Mutations in a minibinder against an OTU domain-containing protein from Schistocephalus solidus

The starting design is a 64-residue, three-helix minibinder that lies across a helical face of the target, an OTU domain-containing protein from Schistocephalus solidus, and reaches a neighboring strand and loop. All structures and binding effects described here are computed, and however plausible, none has been measured.

Target sequence: MNDSETEERHSLNFDEEEDEACHPHSYEDDNQFCEQLSAIGLVLRDVPSDGNCMFHAFSDQLFGTFEKHALLRWETVNFLRNHKRELLPFCEEDEFDDVLHDLAKPGTFGDHTSLIALARLYSVDVIVHQVGLHPIYVAYSPFRDHWTRQVHLALHSIQHYSSVRNPNKKDGPANVHIDPSKIFSKPEIKN

Starting design: MSEILIIIALEVFLYFEENGIIYDVDAMEEKLKEAAKNKGYELSPEDIEEFRKLAKKLIKKLSQ

In silico complex, binder last:
Amino acid sequence: MNDSETEERHSLNFDEEEDEACHPHSYEDDNQFCEQLSAIGLVLRDVPSDGNCMFHAFSDQLFGTFEKHALLRWETVNFLRNHKRELLPFCEEDEFDDVLHDLAKPGTFGDHTSLIALARLYSVDVIVHQVGLHPIYVAYSPFRDHWTRQVHLALHSIQHYSSVRNPNKKDGPANVHIDPSKIFSKPEIKN
Amino acid sequence: MSEILIIIALEVFLYFEENGIIYDVDAMEEKLKEAAKNKGYELSPEDIEEFRKLAKKLIKKLSQ
């Protein structure tokens, strides 16, 4: 029985491209991103551009090392498998199993479901910074009245993630904590 | 479906599962609205309709 001829992408799917892996962002985007983050007291730390970058960046945030990325990927796959029923409304059942099979492979890009899984697994709020945009916020518990431990990632132009840290803390867990008003404040009209 | 709506919808589903709350489409919609407000995301009528379809699918799967 052979049913592997076609595979359609889904909202939970990852983009797999042999030559499109985590390409570096432009120098001008880096400067703008650095200025944006500096305004809130933060700096970028780049990670390997090898399709594992979300898990590298998360590993840096949690442990201060890129080396735990494979553990984080495995835990992510395990969490998503254990929550198949909650995830099935977003896809077909046979697509779900294929998505997890692919995610388990080194080099498969993580996506928003990976962030949700990691936020829950580690009881952290995930803030994904984007150049020129408001951050994407993934809540550990969306109904708490105060912030918990924060993980800060930067999403570059395509699928490359990097870690966001305090400039004075180069070693160990990132432990970044910023006031939510700095993240979600509306810009005022300047006259 | 937007990425932010997917994130919020899944956060609500996992919240109900983790806390053992009885699944009810209207109750989940109320929590969706609360979560979206906390993220500064404005839900359209289309977002709410898409979410209600997802919630009904979830409840159906849990009854199987």
């Amino acid at each position: 029985m052979n049913d592997s001829e076609t595979e359609e992408r889904h909202s939970l799917n990852f983009d797999e491209e042999e030559d499109e892996a985590c390409h570096p962002h432009s120098y001008e985007d880096d400067n703008q991103f650095c200025e944006q983050l500096s305004a809130i007291g933060l700096v970028l730390r780049d990670v390997p551009s090898d399709g594992n970058c979300m898990f590298h960046a998360f590993s840096d945030q949690l442990f201060g090392t890129f080396e735990k990325h494979a553990l984080l990927r495995w835990e992510t796959v395990n969490f998503l498998r254990n929550h198949k029923r909650e995830l099935l409304p977003f896809c077909e059942e046979d697509e779900f199993d294929d998505v997890l099979h692919d995610l388990a492979k080194p080099g498969t890009f993580g996506d928003h479901t990976s962030l949700i899984a990691l936020a829950r697994l580690y009881s952290v709020d995930v803030i994904v910074h984007q150049v020129g945009l408001h951050p994407i916020y993934v809540a550990y518990s969306p109904f708490r009245d105060h912030w918990t431990r924060q993980v800060h990632l930067a999403l570059h132009s395509i699928q490359h993630y990097s870690s966001v840290r305090n400039p004075n803390k180069k070693d160990g867990p990132a432990n970044v904590h910023i006031d939510p008003s700095k993240i979600f404040s509306k810009p005022e009209i300047k006259n | 479906m937007s990425e932010i709506l997917i994130i919020i919808a899944l956060e609500v589903f996992l919240y109900f599962e983790e806390n053992g709350i009885i699944y009810d489409v209207d109750a989940m919609e109320e929590k969706l609205k609360e979560a979206a407000k906390n993220k500064g995301y404005e839900l359209s009528p289309e977002d709410i309709e898409e979410f209600r379809k997802l919630a009904k699918k979830l409840i159906k799967k849990l009854s199987q």

Binder helix 1 runs through the middle of the site, setting I7, L10, F13 and L14 against a surface that includes target F79, L87, F90, I116 and V138. Helix 2 meets target Y137 and the loop carrying P142 and F143, while helix 3 lies along target R85, L88, P89 and F90. The starting design serves as the best design so far until another surpasses it.

With E11D in place, predicted binding is weaker than for the starting design. In helix 1, E11 hydrogen-bonds to target R120 and to the backbone of target A139. Aspartate forms a salt bridge with R120 but loses A139, probably because it is too short to reach.

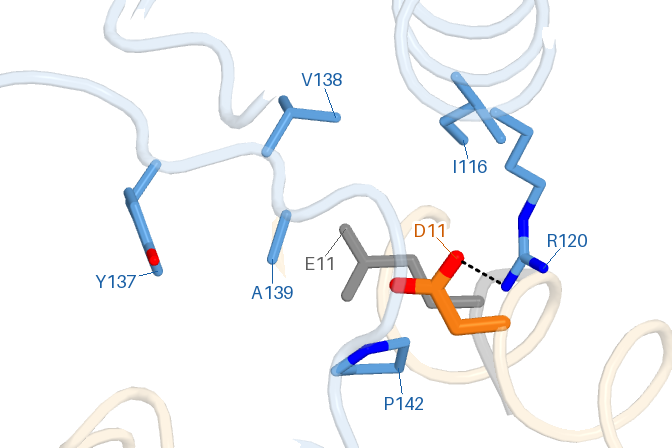
E11D beside target R120, A139 and P142, with the old side chain gray, the new one orange and target residues blue. Only one of the repeated predictions is pictured each time, with dashes for its possible hydrogen bonds; a bond that most other predictions lack is treated as absent in the text.

E17K/K31A/K39M seems, by prediction, unfavorable to binding. Binder K17 replaces a like-charge approach to target E86 with a salt bridge, and A31 still touches target F143. In helix 2, however, M39 gives up the lysine's hydrogen bond to the target Y137 backbone. That loss may outweigh the new charge pair, though this design cannot separate the effects.

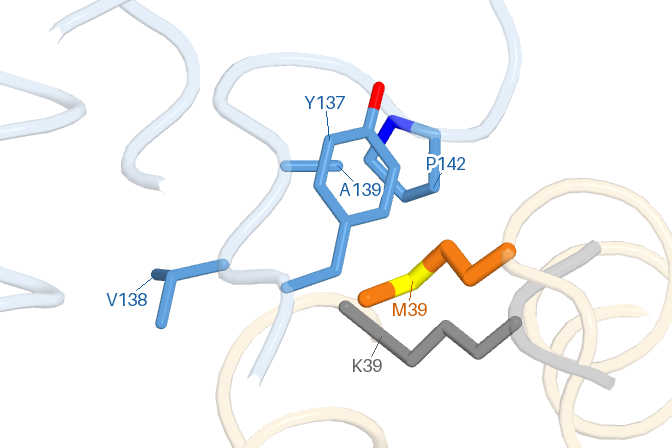
K39M with target Y137, A139 and P142.

Model output for I6K/L32F/N38P shows essentially unaltered binding. Binder K6 keeps target F90 but leaves H112, and position 32 makes no lasting target contact with either side chain. Proline at 38 loses the hydrogen bond to the target P142 backbone. These contacts are either dispensable or offset by the other changes.

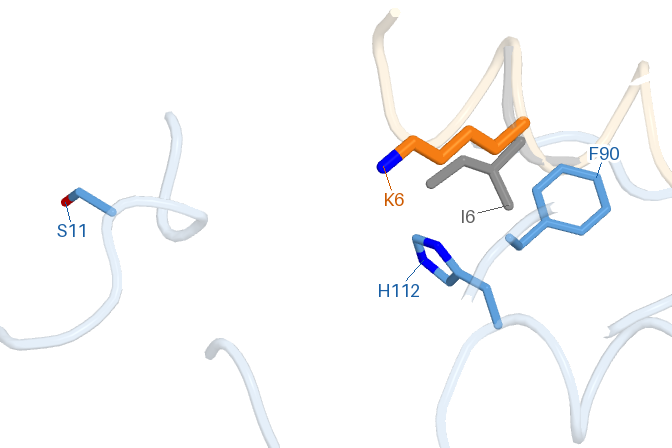
I6K near target F90 and H112.

Following E11A/Y15F/K61H, the binder is expected to hold the target far less tightly. Binder F15 preserves the contact with target F143, and H61 adds target P89 to L88. A11 retains only target P142, losing the hydrogen bonds to R120 and A139. Given the E11D result, position 11 is the likeliest cause, though it is not isolated here.

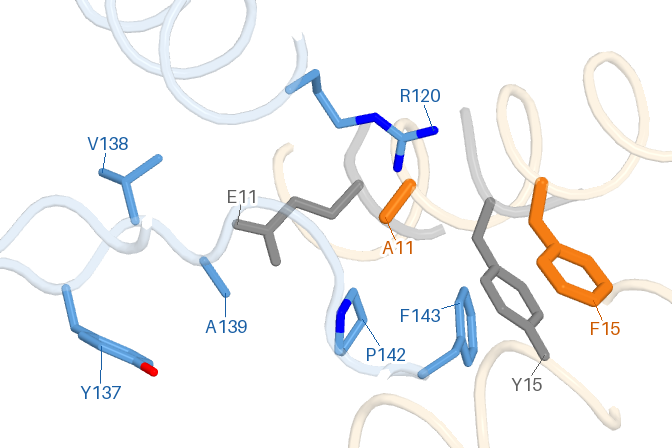
E11A and Y15F with target R120, A139, P142 and F143.

Our calculations indicate that I6Q/A9G/K57R is roughly neutral toward complex formation. Binder Q6 hydrogen-bonds to target H112 but leaves F90, which G9 only grazes. In helix 3, R57 adds a hydrogen bond to the target P89 backbone. The polar gains may simply balance the lost nonpolar contact.

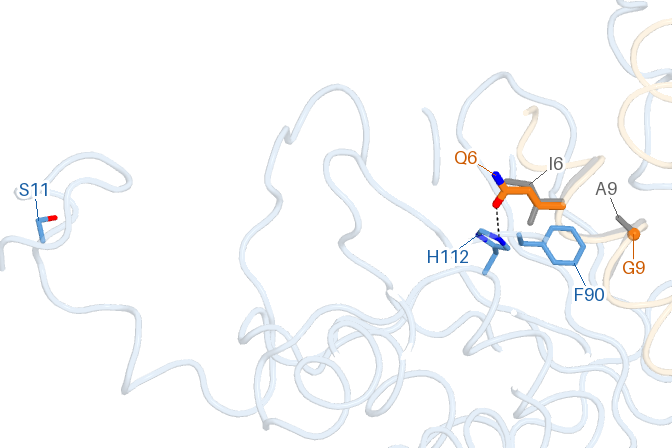
I6Q and A9G beside target F90 and H112.

With E18L/K31R/L62Q in place, computed binding is weaker than for the best design so far. Binder L18 rests against target H83 and R120 but cannot form the glutamate's salt bridge, and binder E11 and L14 also lose contacts with R120. R31 stays on target F143, while Q62 draws away from target R85. Poorer engagement of R120 is a plausible explanation.

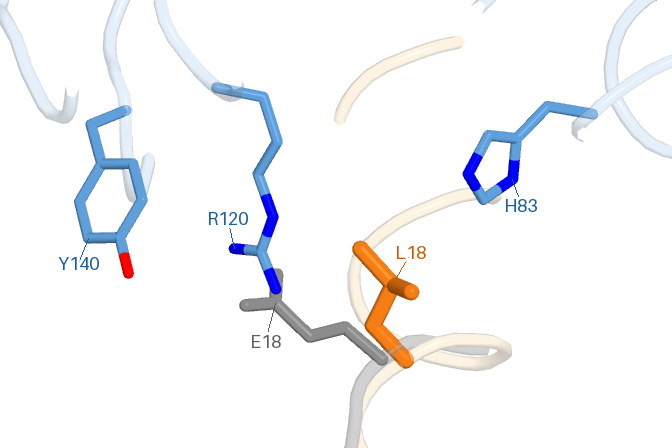
E18L with target H83 and R120.

It seems that K39M alone is unfavorable to predicted binding. Methionine touches target Y137 and P142 but has no amine to donate to the Y137 backbone. Binder E11 also loses its hold on target A139, pairing with R120 through a salt bridge instead. The lysine appears to help secure this edge of the interface, and its removal could account for the E17K/K31A/K39M result.

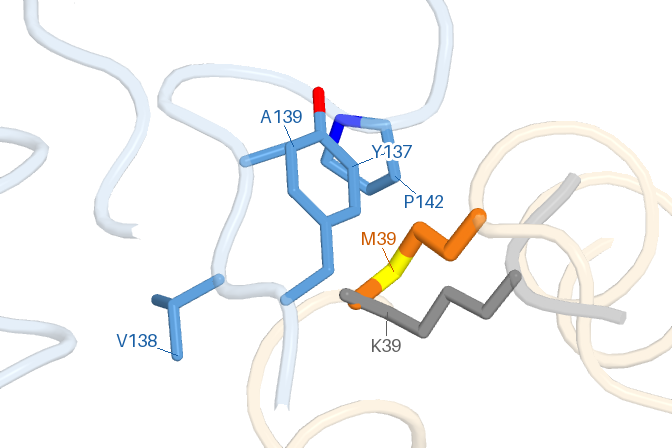
K39M against target Y137, V138, A139 and P142.

For L14M/K31L/E34M, the model gives impaired binding. Binder M14 keeps the leucine's partners and adds target I116, while L31 and M34 both remain on target F143. Nearby, binder L10 loses target E86 and E11 loses a hydrogen bond to R120. The longer methionine may disturb its neighbors, but the contacts offer no clear explanation.

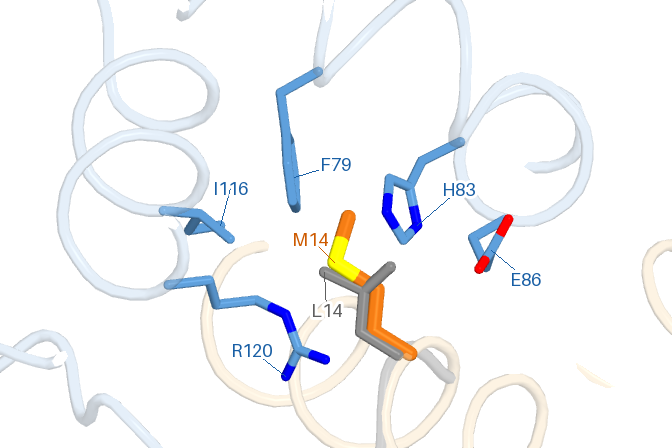
L14M among target F79, H83, E86, I116 and R120.

Following K61I, the binder is predicted to bind more tightly. The lysine in helix 3 touches only target L88, whereas isoleucine also reaches R85 and P89. A branched hydrocarbon probably suits this leucine and proline surface better, and it removes a positive charge near target R85. K61I is carried forward in the new best design so far.

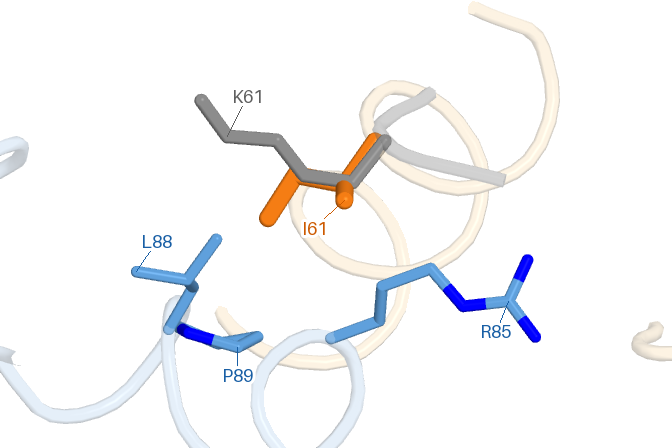
K61I with target R85, L88 and P89.

Our calculations indicate that I6K/Y15W/N38R favors complex formation. Binder K6 touches target H112 but not F90, and the larger ring of W15 covers target P142 as well as F143. R38 trades the hydrogen bond to target P142 for one to the R144 backbone, lies against F143 and forms a salt bridge with D145. A fuller grip on this loop is the likely source of the gain, although no single mutation can be credited. All three join K61I in the best design so far.

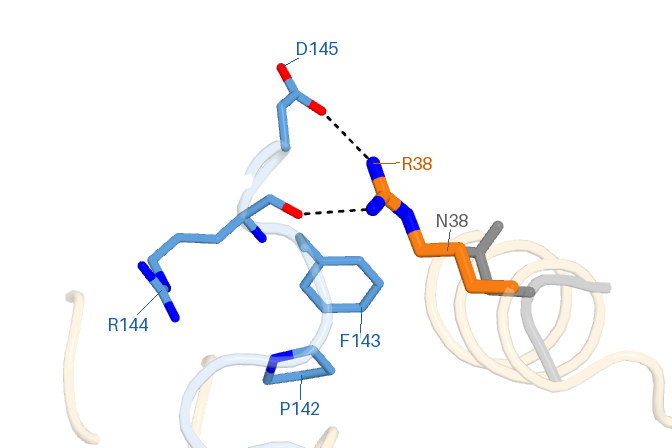
N38R with target P142, F143, R144 and D145.

With K31A in place, modelled binding is about the same as for the best design so far. Alanine in helix 2 still touches target F143, suggesting that the lysine's length and charge add little. The mutation is not retained.

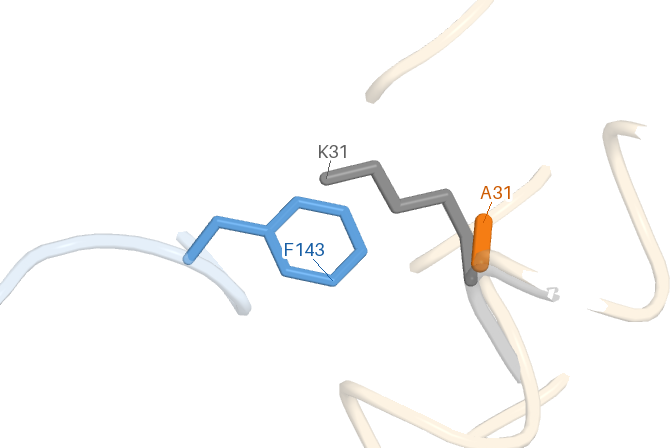
K31A next to target F143.

L14S appears strongly unfavorable to binding in the prediction. The leucine of helix 1 sits among target F79, H83, E86 and R120. Serine hydrogen-bonds to E86 and R120 but loses the nonpolar contacts, and binder W15 slips off target P142. The new bonds apparently cannot compensate for the space left empty.

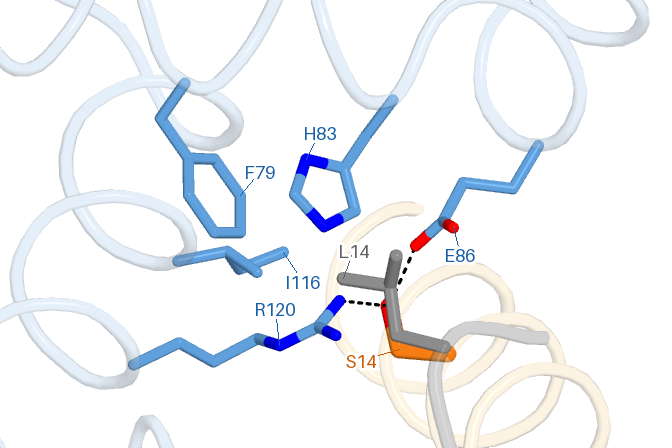
L14S among target F79, H83, E86 and R120.

Model output for Y23M shows little change in binding. The tyrosine, in a binder loop, only brushes target E86, and methionine makes no consistent contact, so the position seems peripheral.

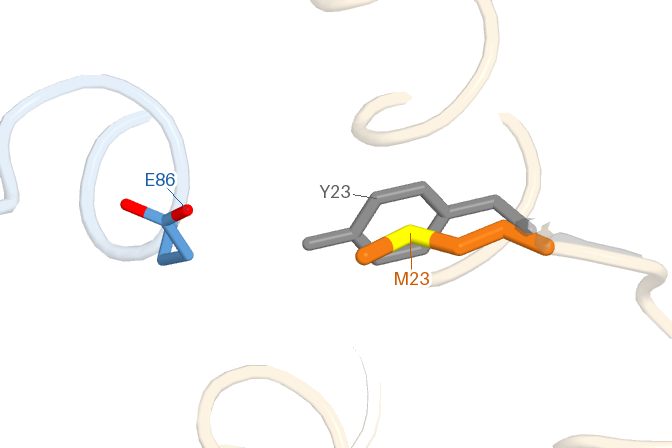
Y23M near target E86.

Following I7K, the binder is expected to bind far less tightly. The isoleucine of helix 1 fits against target H112, I116 and V138, and lysine keeps only H112. Binder E3 also loses a hydrogen bond to target H112. A charged amine is probably a poor match for the hydrophobic patch formed by I116 and V138.

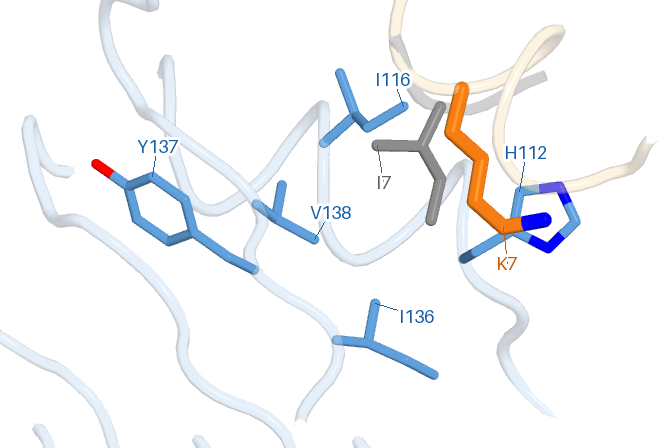
I7K with target H112, I116 and V138.

Our calculations indicate that E17H/E18D/K39Y disfavors complex formation. Binder H17 removes the like charge beside target E86, and D18 keeps the salt bridge to R120. Y39 spreads over target Y137, A139 and W147, moving its hydrogen bond from the Y137 backbone to that of A139. Binder R38 gains other loop contacts but loses target F143 and D145, and W15 loses P142. This rearrangement may cost more than the tyrosine adds.

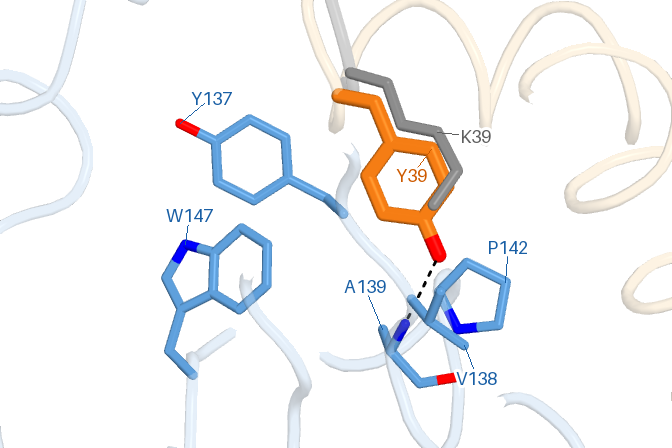
K39Y with target Y137, A139, P142 and W147.

With F13D/E18R/L54M in place, predicted binding is much weaker than for the best design so far. Binder F13 covers target E86, P89 and F90, whereas aspartate makes little contact and brings a negative charge toward E86. R18 abandons target R120 for Y140, and M54 loses target P89. Binder I7 and L10 also shed hydrophobic contacts, suggesting that helix 1 seats less well overall.

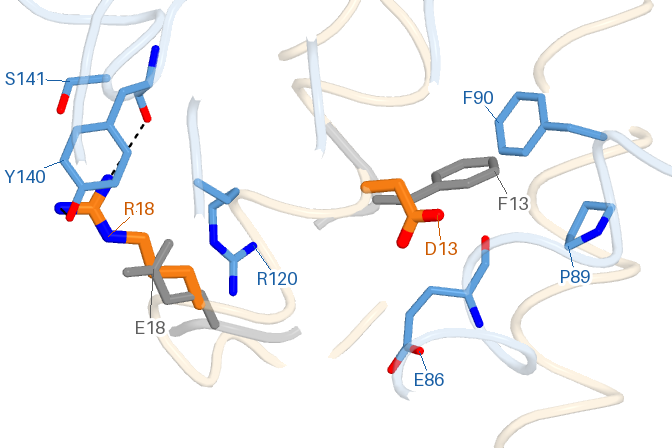
E18R and F13D with target E86, P89, F90, R120 and Y140.

It seems that K39I/L58R/I61R is unfavorable to computed binding. Binder I39 touches target Y137 without the hydrogen bond, and R58 stays on target P89. R61 hydrogen-bonds to the target L88 backbone but loses P89. The result is consistent with the earlier preferences for lysine at 39 and isoleucine at 61, though their shares are unresolved.

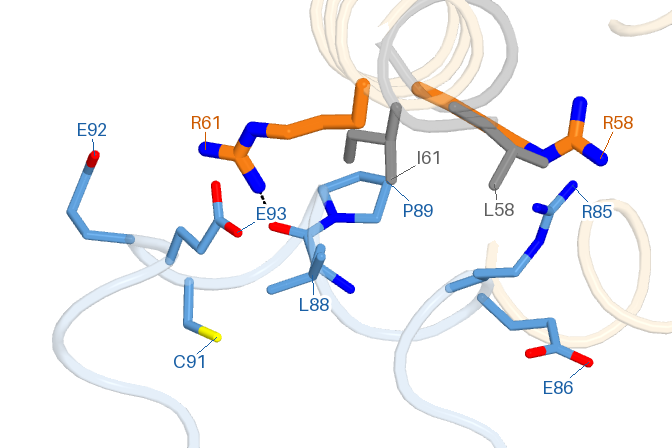
I61R and L58R with target R85, L88 and P89.

The best design overall carries I6K/Y15W/N38R/K61I. Its predicted binding is far better than that of the starting design, and its interface is modelled with confidence.

Final design: MSEILKIIALEVFLWFEENGIIYDVDAMEEKLKEAAKRKGYELSPEDIEEFRKLAKKLIKILSQ

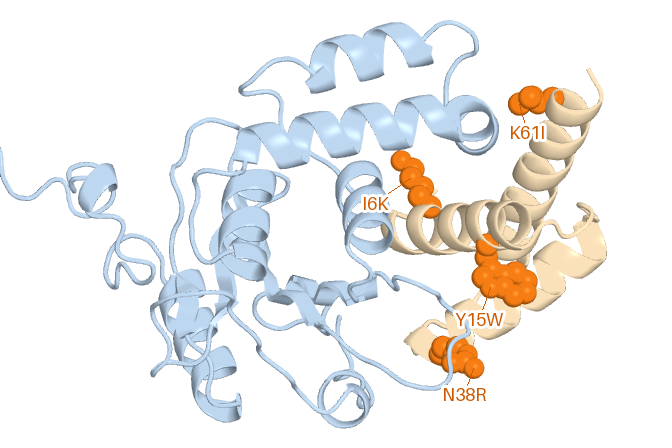
The final complex, with the target pale blue, the binder pale orange and side chains that differ from the start as orange spheres.

The predictions favor a binder with a hydrophobic center on helix 1: isoleucine at 7 against target I116 and V138, and leucine at 14 against target F79 and H83. Binder L10 and F13 complete this surface, although L10 is never varied and F13 changes only in combination. On helix 3, isoleucine at 61 suits target L88 and P89.

Around this center, the favored polar residues are glutamate at 11, long enough to reach the target A139 backbone, and lysine at 39 for the target Y137 backbone. An acidic residue at 18 probably helps by pairing with target R120. Tryptophan at 15 and arginine at 38, introduced together with lysine at 6, appear to suit the target loop from P142 to D145. Binder positions 23 and 31, and probably 6, tolerate change. The predictions argue against a charge at 7, a small polar residue at 14, a shorter side chain at 11, and trading the hydrogen bond at 39 for nonpolar contact.